Mutating a minibinder against a Salvia dirigent protein

The binder covers a surface of the Salvia dirigent protein where strands bearing hydrophobic side chains meet loops rich in serine, threonine and proline. The 80-residue minibinder lays its first helix across this patch, with later helices touching the flanking loops.

Target sequence: MVLCNGSSLNKKATFRVYLQEILSGPNATLYEVARANITSVSPTNFGQFLVGDDFVTTTPDPNSMRLGRTQGFVAFSDLDELAIALTFTFIFTDGPYRGSSLTIAGRKLVLGKNQEIPIIGGTGGFRLAQGYTISNLVASTPISVTFMYDFFVV

Starting binder: DDEDKVEYLLKIFFKSAVRDIKRKGEKVNEDNIVKKILKFVESNKEEKKLIKRLIKEKGGKYKNIRDLIYDFVKQFLVFN

Backbone model:
């Protein structure tokens, strides 16, 4: 029997998942819910607010094993650059982290490489989680986009 | 890669352009959409650089930014 003397139950983990987002068509996963008066003439899309319920896979292939869902919202929030403020919860329904979630919140340049987004918490096996993610766009089709998310959980 | 990034960028502008055209009661067609997207691209220094880099990588497939935008808009209209 191992005695736990710490107050923290953080699970350290490093892993990669793929976020699959469908932007148009009957199966769209991301929907605009608000916009500012200037959004339609803003080259940075400023003021557009969207809500999403994307799915998470083990590989870039959207037909690969589904690990869960990513739910949350984004806002184009930079007047000068094409950038979003986001809050996403990765809810794991399958795989090694099934029953847990991780929430990230931060800023991302839409087309930027290696975008760092902090982990602000988690549930289940990831209770009290901290750390960061690295986000990269890895694929696009006319109706969809795939992002790679590297998680560094401490 | 650059092509995936350009396609994603242009999808964002495409959706905004179509919505603006419809709101104003204008005709939704390739020419009107391309015109609005080109305006956004010309206003975004880093995005313009990205598109120019893709044109160079494609070795003569596109004559200029406008030509590239037309190609992507045609594809988006098929699927949307």
């Amino acid at each position: 029997m191992v005695l736990c003397n710490g107050s923290s139950l953080n699970k350290k983990a490093t892993f990669r998942v793929y976020l699959q987002e469908i932007l148009s068509g009957p199966n769209a996963t991301l929907y605009e819910v608000a916009r500012a008066n200037i959004t339609s003439v803003s080259p940075t899309n400023f003021g557009q607010f969207l809500v999403g319920d994307d799915f998470v896979t083990t590989t870039p292939d959207p037909n690969s094993m589904r690990l869960g869902r990513t739910q949350g919202f984004v806002a184009f929030s930079d007047l000068d650059e094409l950038a979003i403020a986001l809050t996403f919860t990765f809810i794991f329904t399958d795989g090694p982290y099934r029953g847990s979630s991780l929430t990230i919140a931060g800023r991302k340049l839409v087309l930027g490489k290696n975008q760092e987004i902090p982990i602000i918490g988690g549930t289940g096996g990831f209770r009290l989680a901290q750390g960061y993610t690295i986000s990269n766009l890895v694929a696009s089709t006319p109706i969809s986009v795939t992002f790679m998310y590297d998680f560094f959980v401490v | 890669d650059d092509e995936d990034k350009v396609e994603y960028l242009l999808k964002i502008f495409f959706k905004s352009a179509v919505r603006d055209i419809k709101r104003k009661g204008e005709k939704v067609n390739e020419d009107n959409i391309v015109k609005k997207i080109l305006k956004f691209v010309e206003s975004n220094k880093e995005e313009k650089k990205l598109i120019k880099r893709l044109i160079k990588e494609k070795g003569g497939k596109y004559k200029n930014i406008r030509d590239l935008i037309y190609d992507f808009v045609k594809q988006f209209l098929v699927f949307n």

All structures and binding changes here are computational predictions, not experimental observations. Residues belong to the binder unless marked as the target's. Each mutant is made from the current lead, initially the starting design, and only improvements are carried forward.

1. F76D replaces a helix 4 phenylalanine that rests on target P142. Predicted affinity declines sharply from the current lead. The aspartate only grazes the proline, probably because a small, charged group cannot replace an aromatic face against that nonpolar ring.

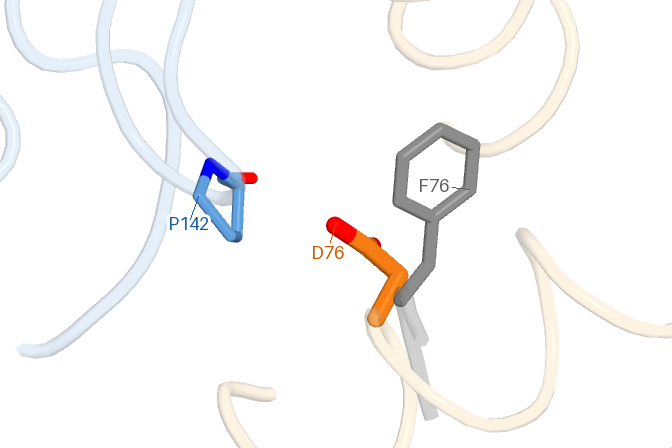
F76D beside target P142, with the old side chain gray, the new one orange and target residues blue. Here and below, any dashes link polar atoms that lie close in one sampled model; only those that persist from model to model count as bonds in the text.

2. D4A, E7Q and D20Q remove acids from helix 1: D4 and E7 hydrogen-bond to target S140, and D20 to target S40. Against the current lead, this mutant loses heavily on computed affinity. Q20 bonds to the backbone of target S40, but A4 and Q7 make no bond to target S140. That loss may matter, though no mutation is isolated.

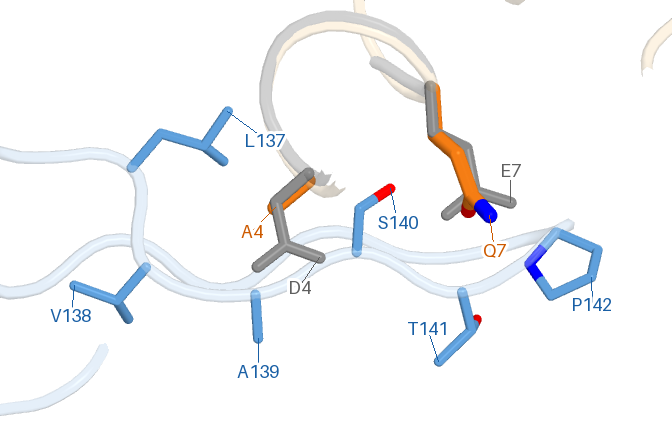
D4A and E7Q along target residues L137 to P142.

3. E7M changes the glutamate that bonds to target S140 and lies against target T141. The model makes the binder stickier toward the target, and E7M joins the current lead. Methionine gives up the hydrogen bond but spans target S140, T141 and P142. Since glutamine hardly engaged this stretch, nonpolar packing seems to be the advantage.

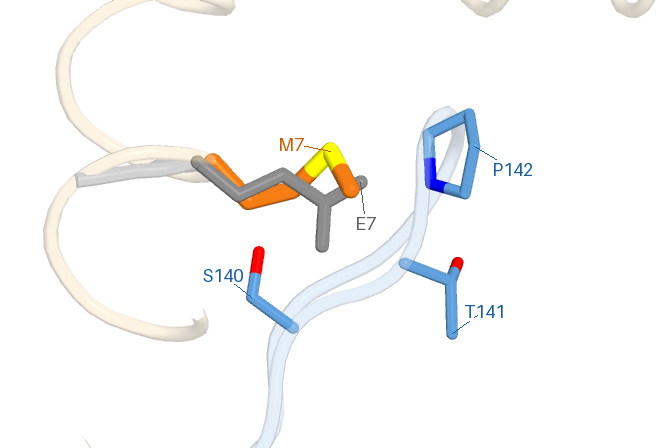
E7M with target S140, T141 and P142.

4. S16N lengthens a helix 1 residue that hydrogen-bonds to target N45. It is predicted to favor complex formation and is kept. Asparagine retains that partner, adds bonds to target R35 and the target T39 backbone, and contacts target S40. An amide both donates and accepts hydrogen bonds, and its extra reach likely suits this polar pocket.

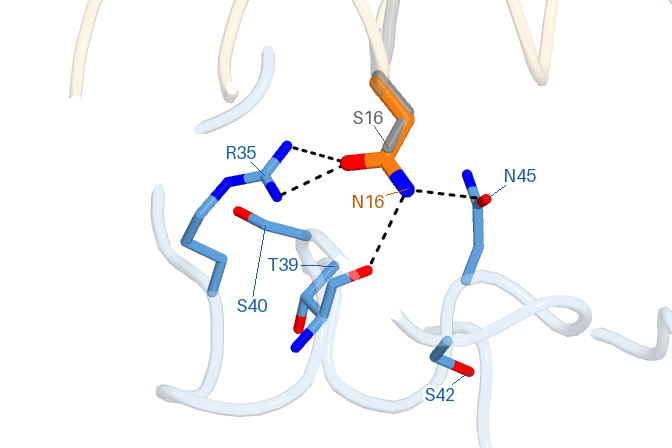
S16N among target R35, T39, S40 and N45.

5. N44I alters a loop asparagine bonded to the backbone of target P43. Modelled affinity falls below that of the current lead. Isoleucine touches target P43 and T44, but its side chain cannot hydrogen-bond, and the packing apparently fails to compensate.

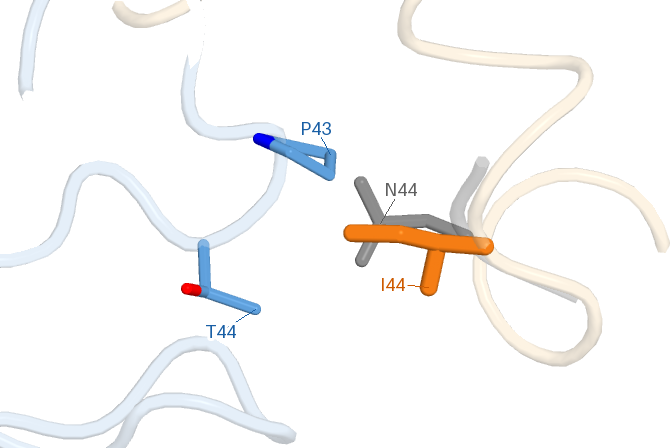
N44I beside target P43 and T44.

6. F13L, N44H and F79M come together. In the current lead, F13 of helix 1 touches target L82, N44 bonds to target P43, and F79 of helix 4 covers target P142 and I143. The mutant loses by a wide margin on predicted affinity. M79 preserves its contacts, whereas L13 loses steady contact and H44 packs without the bond. Either loss could contribute.

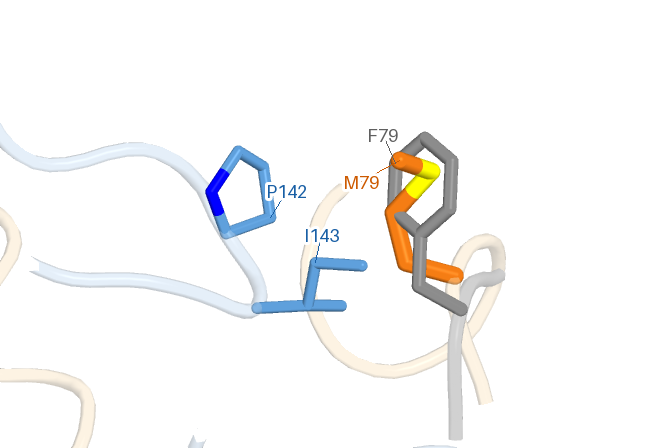
F79M with target P142 and I143.

7. M7F, L9P and L50I change the methionine on target S140 to P142, a helix 1 leucine on target L111, and a helix 3 leucine that just brushes that same residue. The binder is expected to be far less sticky. No reliable bound arrangement emerges, so the new contacts are unknown. Proline may disrupt the main binding helix, but its effect is not separated from the others.

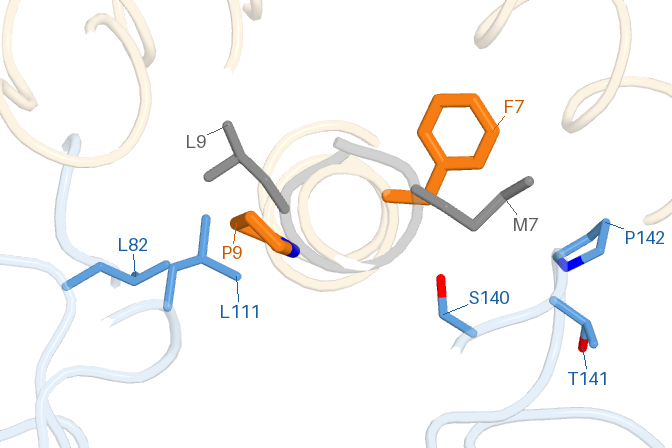
M7F and L9P with target L82, L111 and S140 to P142.

8. N44V puts a small, branched side chain in place of the asparagine bonded to target P43. In the model, it disfavors complex formation. Valine, like isoleucine and histidine, contacts the proline without bonding to its backbone, suggesting that asparagine's particular hydrogen-bond geometry matters.

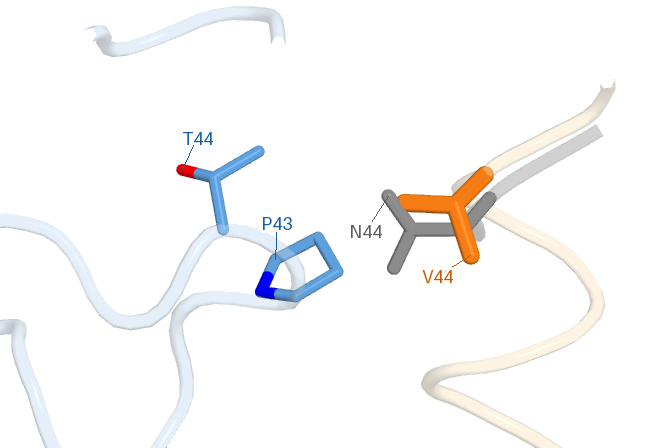
N44V next to target P43 and T44.

9. N16L, R19S and L50M replace the asparagine in the polar pocket, a helix 1 arginine salt-bridged to target E32, and the leucine near target L111. Computed affinity drops steeply from the current lead. M50 now rests on target L111 and S19 bonds to target R35, but the salt bridge and the hydrogen bonds of N16 disappear. These polar losses plausibly outweigh the gains.

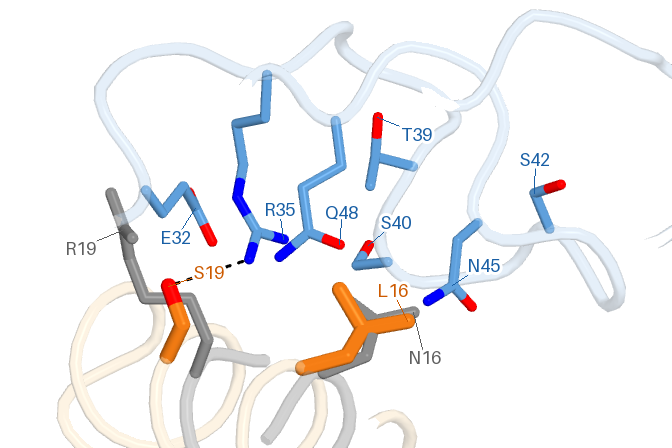
N16L and R19S near target E32, R35, T39 and N45.

10. K15V, R23N and F79Y alter a helix 1 lysine bonded to the target L23 backbone, an arginine skimming target S40, and the ring on target P142 and I143. The mutant roughly ties the current lead on predicted affinity and is not kept. V15 loses the bond, N23 stays peripheral and Y79 packs as before. These positions may be tolerant, or the effects may cancel.

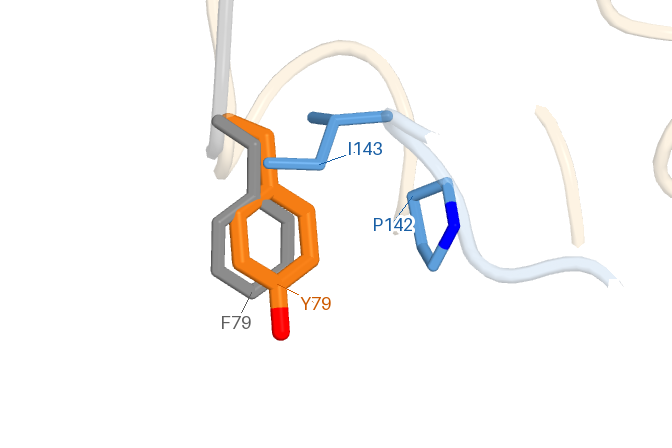
F79Y against target P142 and I143.

11. D20Y, E46K and N80D change an aspartate lying on target S40, a helix 3 glutamate with no stable contact, and the terminal asparagine bonded to target S24. Together they render the modelled binder stickier, and all three enter the current lead. Y20 covers target S40 and V41, K46 forms a salt bridge with target E81, and D80 disengages. Broader packing and complementary charge are both plausible contributors, but neither is tested alone.

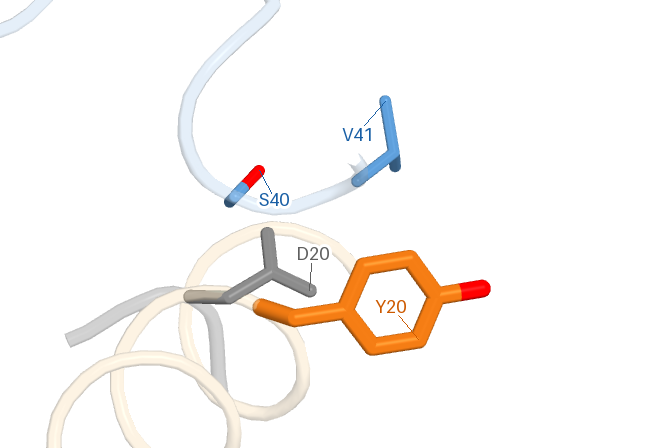
D20Y beside target S40 and V41.

12. F40Y adds a hydroxyl to the helix 2 ring that sits on target V41, S42 and P43. It is predicted to strongly disfavor complex formation. The mutant cannot be placed with confidence, so contacts offer no explanation. A polar tip may fit poorly where phenylalanine lies.

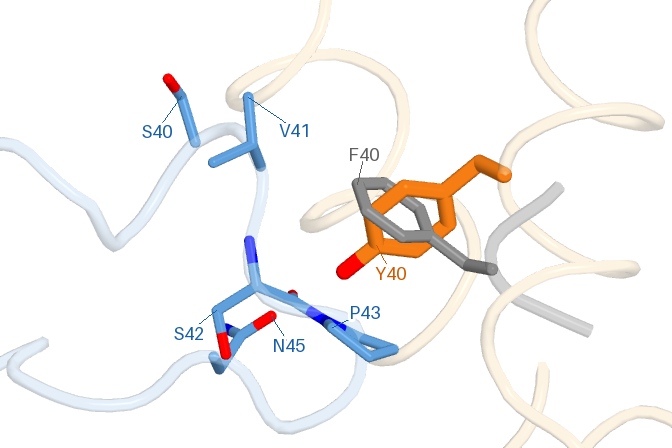
F40Y, laid onto the earlier design's pose, near target S40 to P43 and N45.

13. E47Y replaces a helix 3 glutamate that leans on target L82. Expected affinity declines from the current lead. Tyrosine bonds to the target P43 backbone, while N44 loses its own bond there and F13 leaves target L82. The new ring seems to displace more useful interactions.

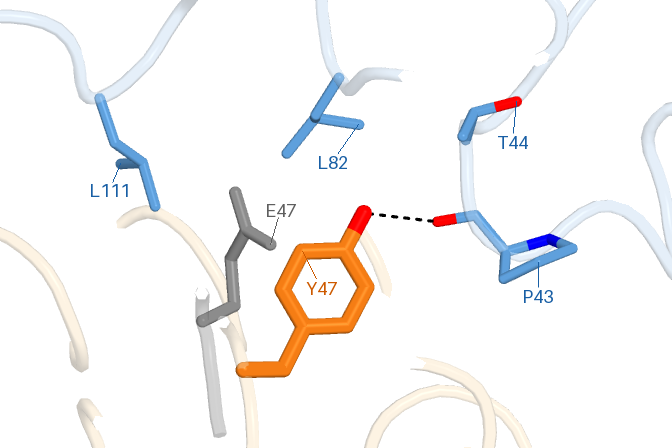
E47Y among target P43, T44, L82 and L111.

14. R23E reverses the charge of a helix 1 residue that now bonds to target S40 and the target N37 backbone. The mutant is about level with the current lead on computed affinity, so R23 stays. Glutamate keeps the bond to target S40, suggesting that neither positive charge nor the backbone bond is essential.

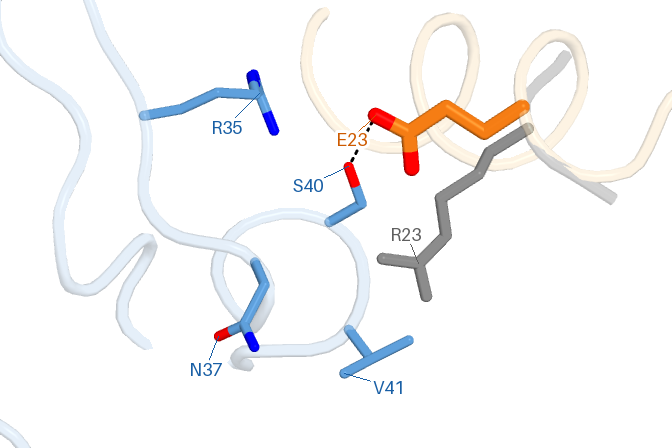
R23E near target R35, N37, S40 and V41.

15. F40Y, E47Y and F79A change residues touching, respectively, target V41 to P43, target L82, and target P142 and I143. The binder is predicted to become much less sticky. Y40 and Y47 bond to the target backbone at S40 and P43, but Y40 packs only against target V41, and A79 no longer reaches target I143. Both tyrosines were unfavorable alone, so the alanine's share is unclear.

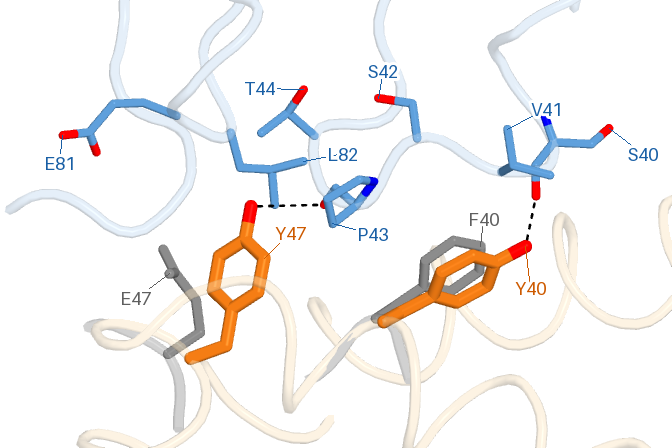
F40Y and E47Y with target S40 to T44, E81 and L82.

16. K15I, N16F and R23Y replace helix 1 residues that hydrogen-bond to target L23, the polar pocket, and target N37 and S40. The combination strongly disfavors complex formation in the model, which finds no trustworthy placement. Phenylalanine may be too bulky and nonpolar for the pocket, but there are no contacts to confirm this.

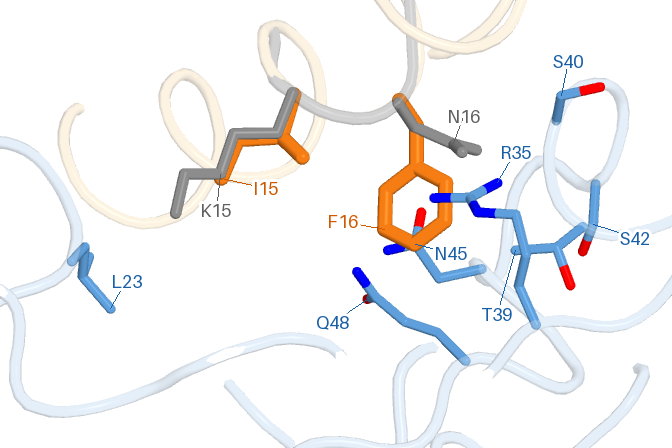
N16F and K15I, laid onto the earlier design's pose, near target L23, R35, T39 and N45.

17. F13L, alone this time, shrinks the side chain touching target L82. Predicted affinity falls far below that of the current lead. Leucine makes no lasting contact, F40 loses target S42, and S43 and N44 lose interactions with target P43. The aromatic ring probably braces this corner, and its removal could be enough to explain mutant 6.

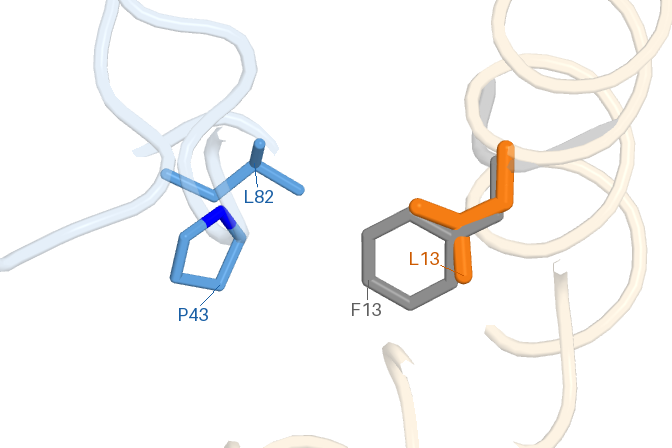
F13L with target P43 and L82.

The best design is mutant 11, carrying E7M, S16N, D20Y, E46K and N80D. Its predicted binding is far better than the starting design's, and its interface is modelled with confidence.

Final binder: DDEDKVMYLLKIFFKNAVRYIKRKGEKVNEDNIVKKILKFVESNKKEKKLIKRLIKEKGGKYKNIRDLIYDFVKQFLVFD

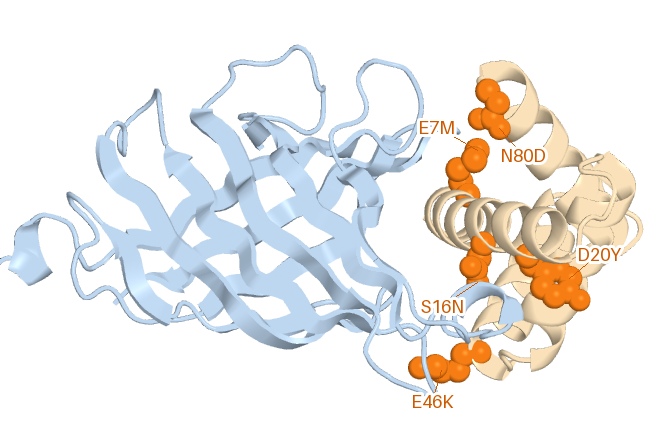
The final complex, with the target pale blue, the binder pale orange and side chains that differ from the start as orange spheres.

The predictions favor an intact first helix with a hydrophobic face: Y8 against target L23, V110, L137, V145 and F147, L9 on target L111, and I12 on target F76, although none of these is probed alone. Single mutations support methionine at 7, along target S140 to P142, and phenylalanine at 13, on target L82. They also support phenylalanines at 40 and 76, against target P43 and P142.

At the polar sites, the predictions prefer asparagine at 16, for target R35, T39 and N45, and at 44, for the target P43 backbone. Tyrosine at 20 and positive residues at 19 and 46, facing target E32 and E81, have support only from combined mutations, while position 23 appears tolerant. The changes to avoid are aspartate at 76, leucine at 13, branched hydrophobic residues at 44, tyrosine at 40 or 47, and probably nonpolar residues at 16 or proline within helix 1.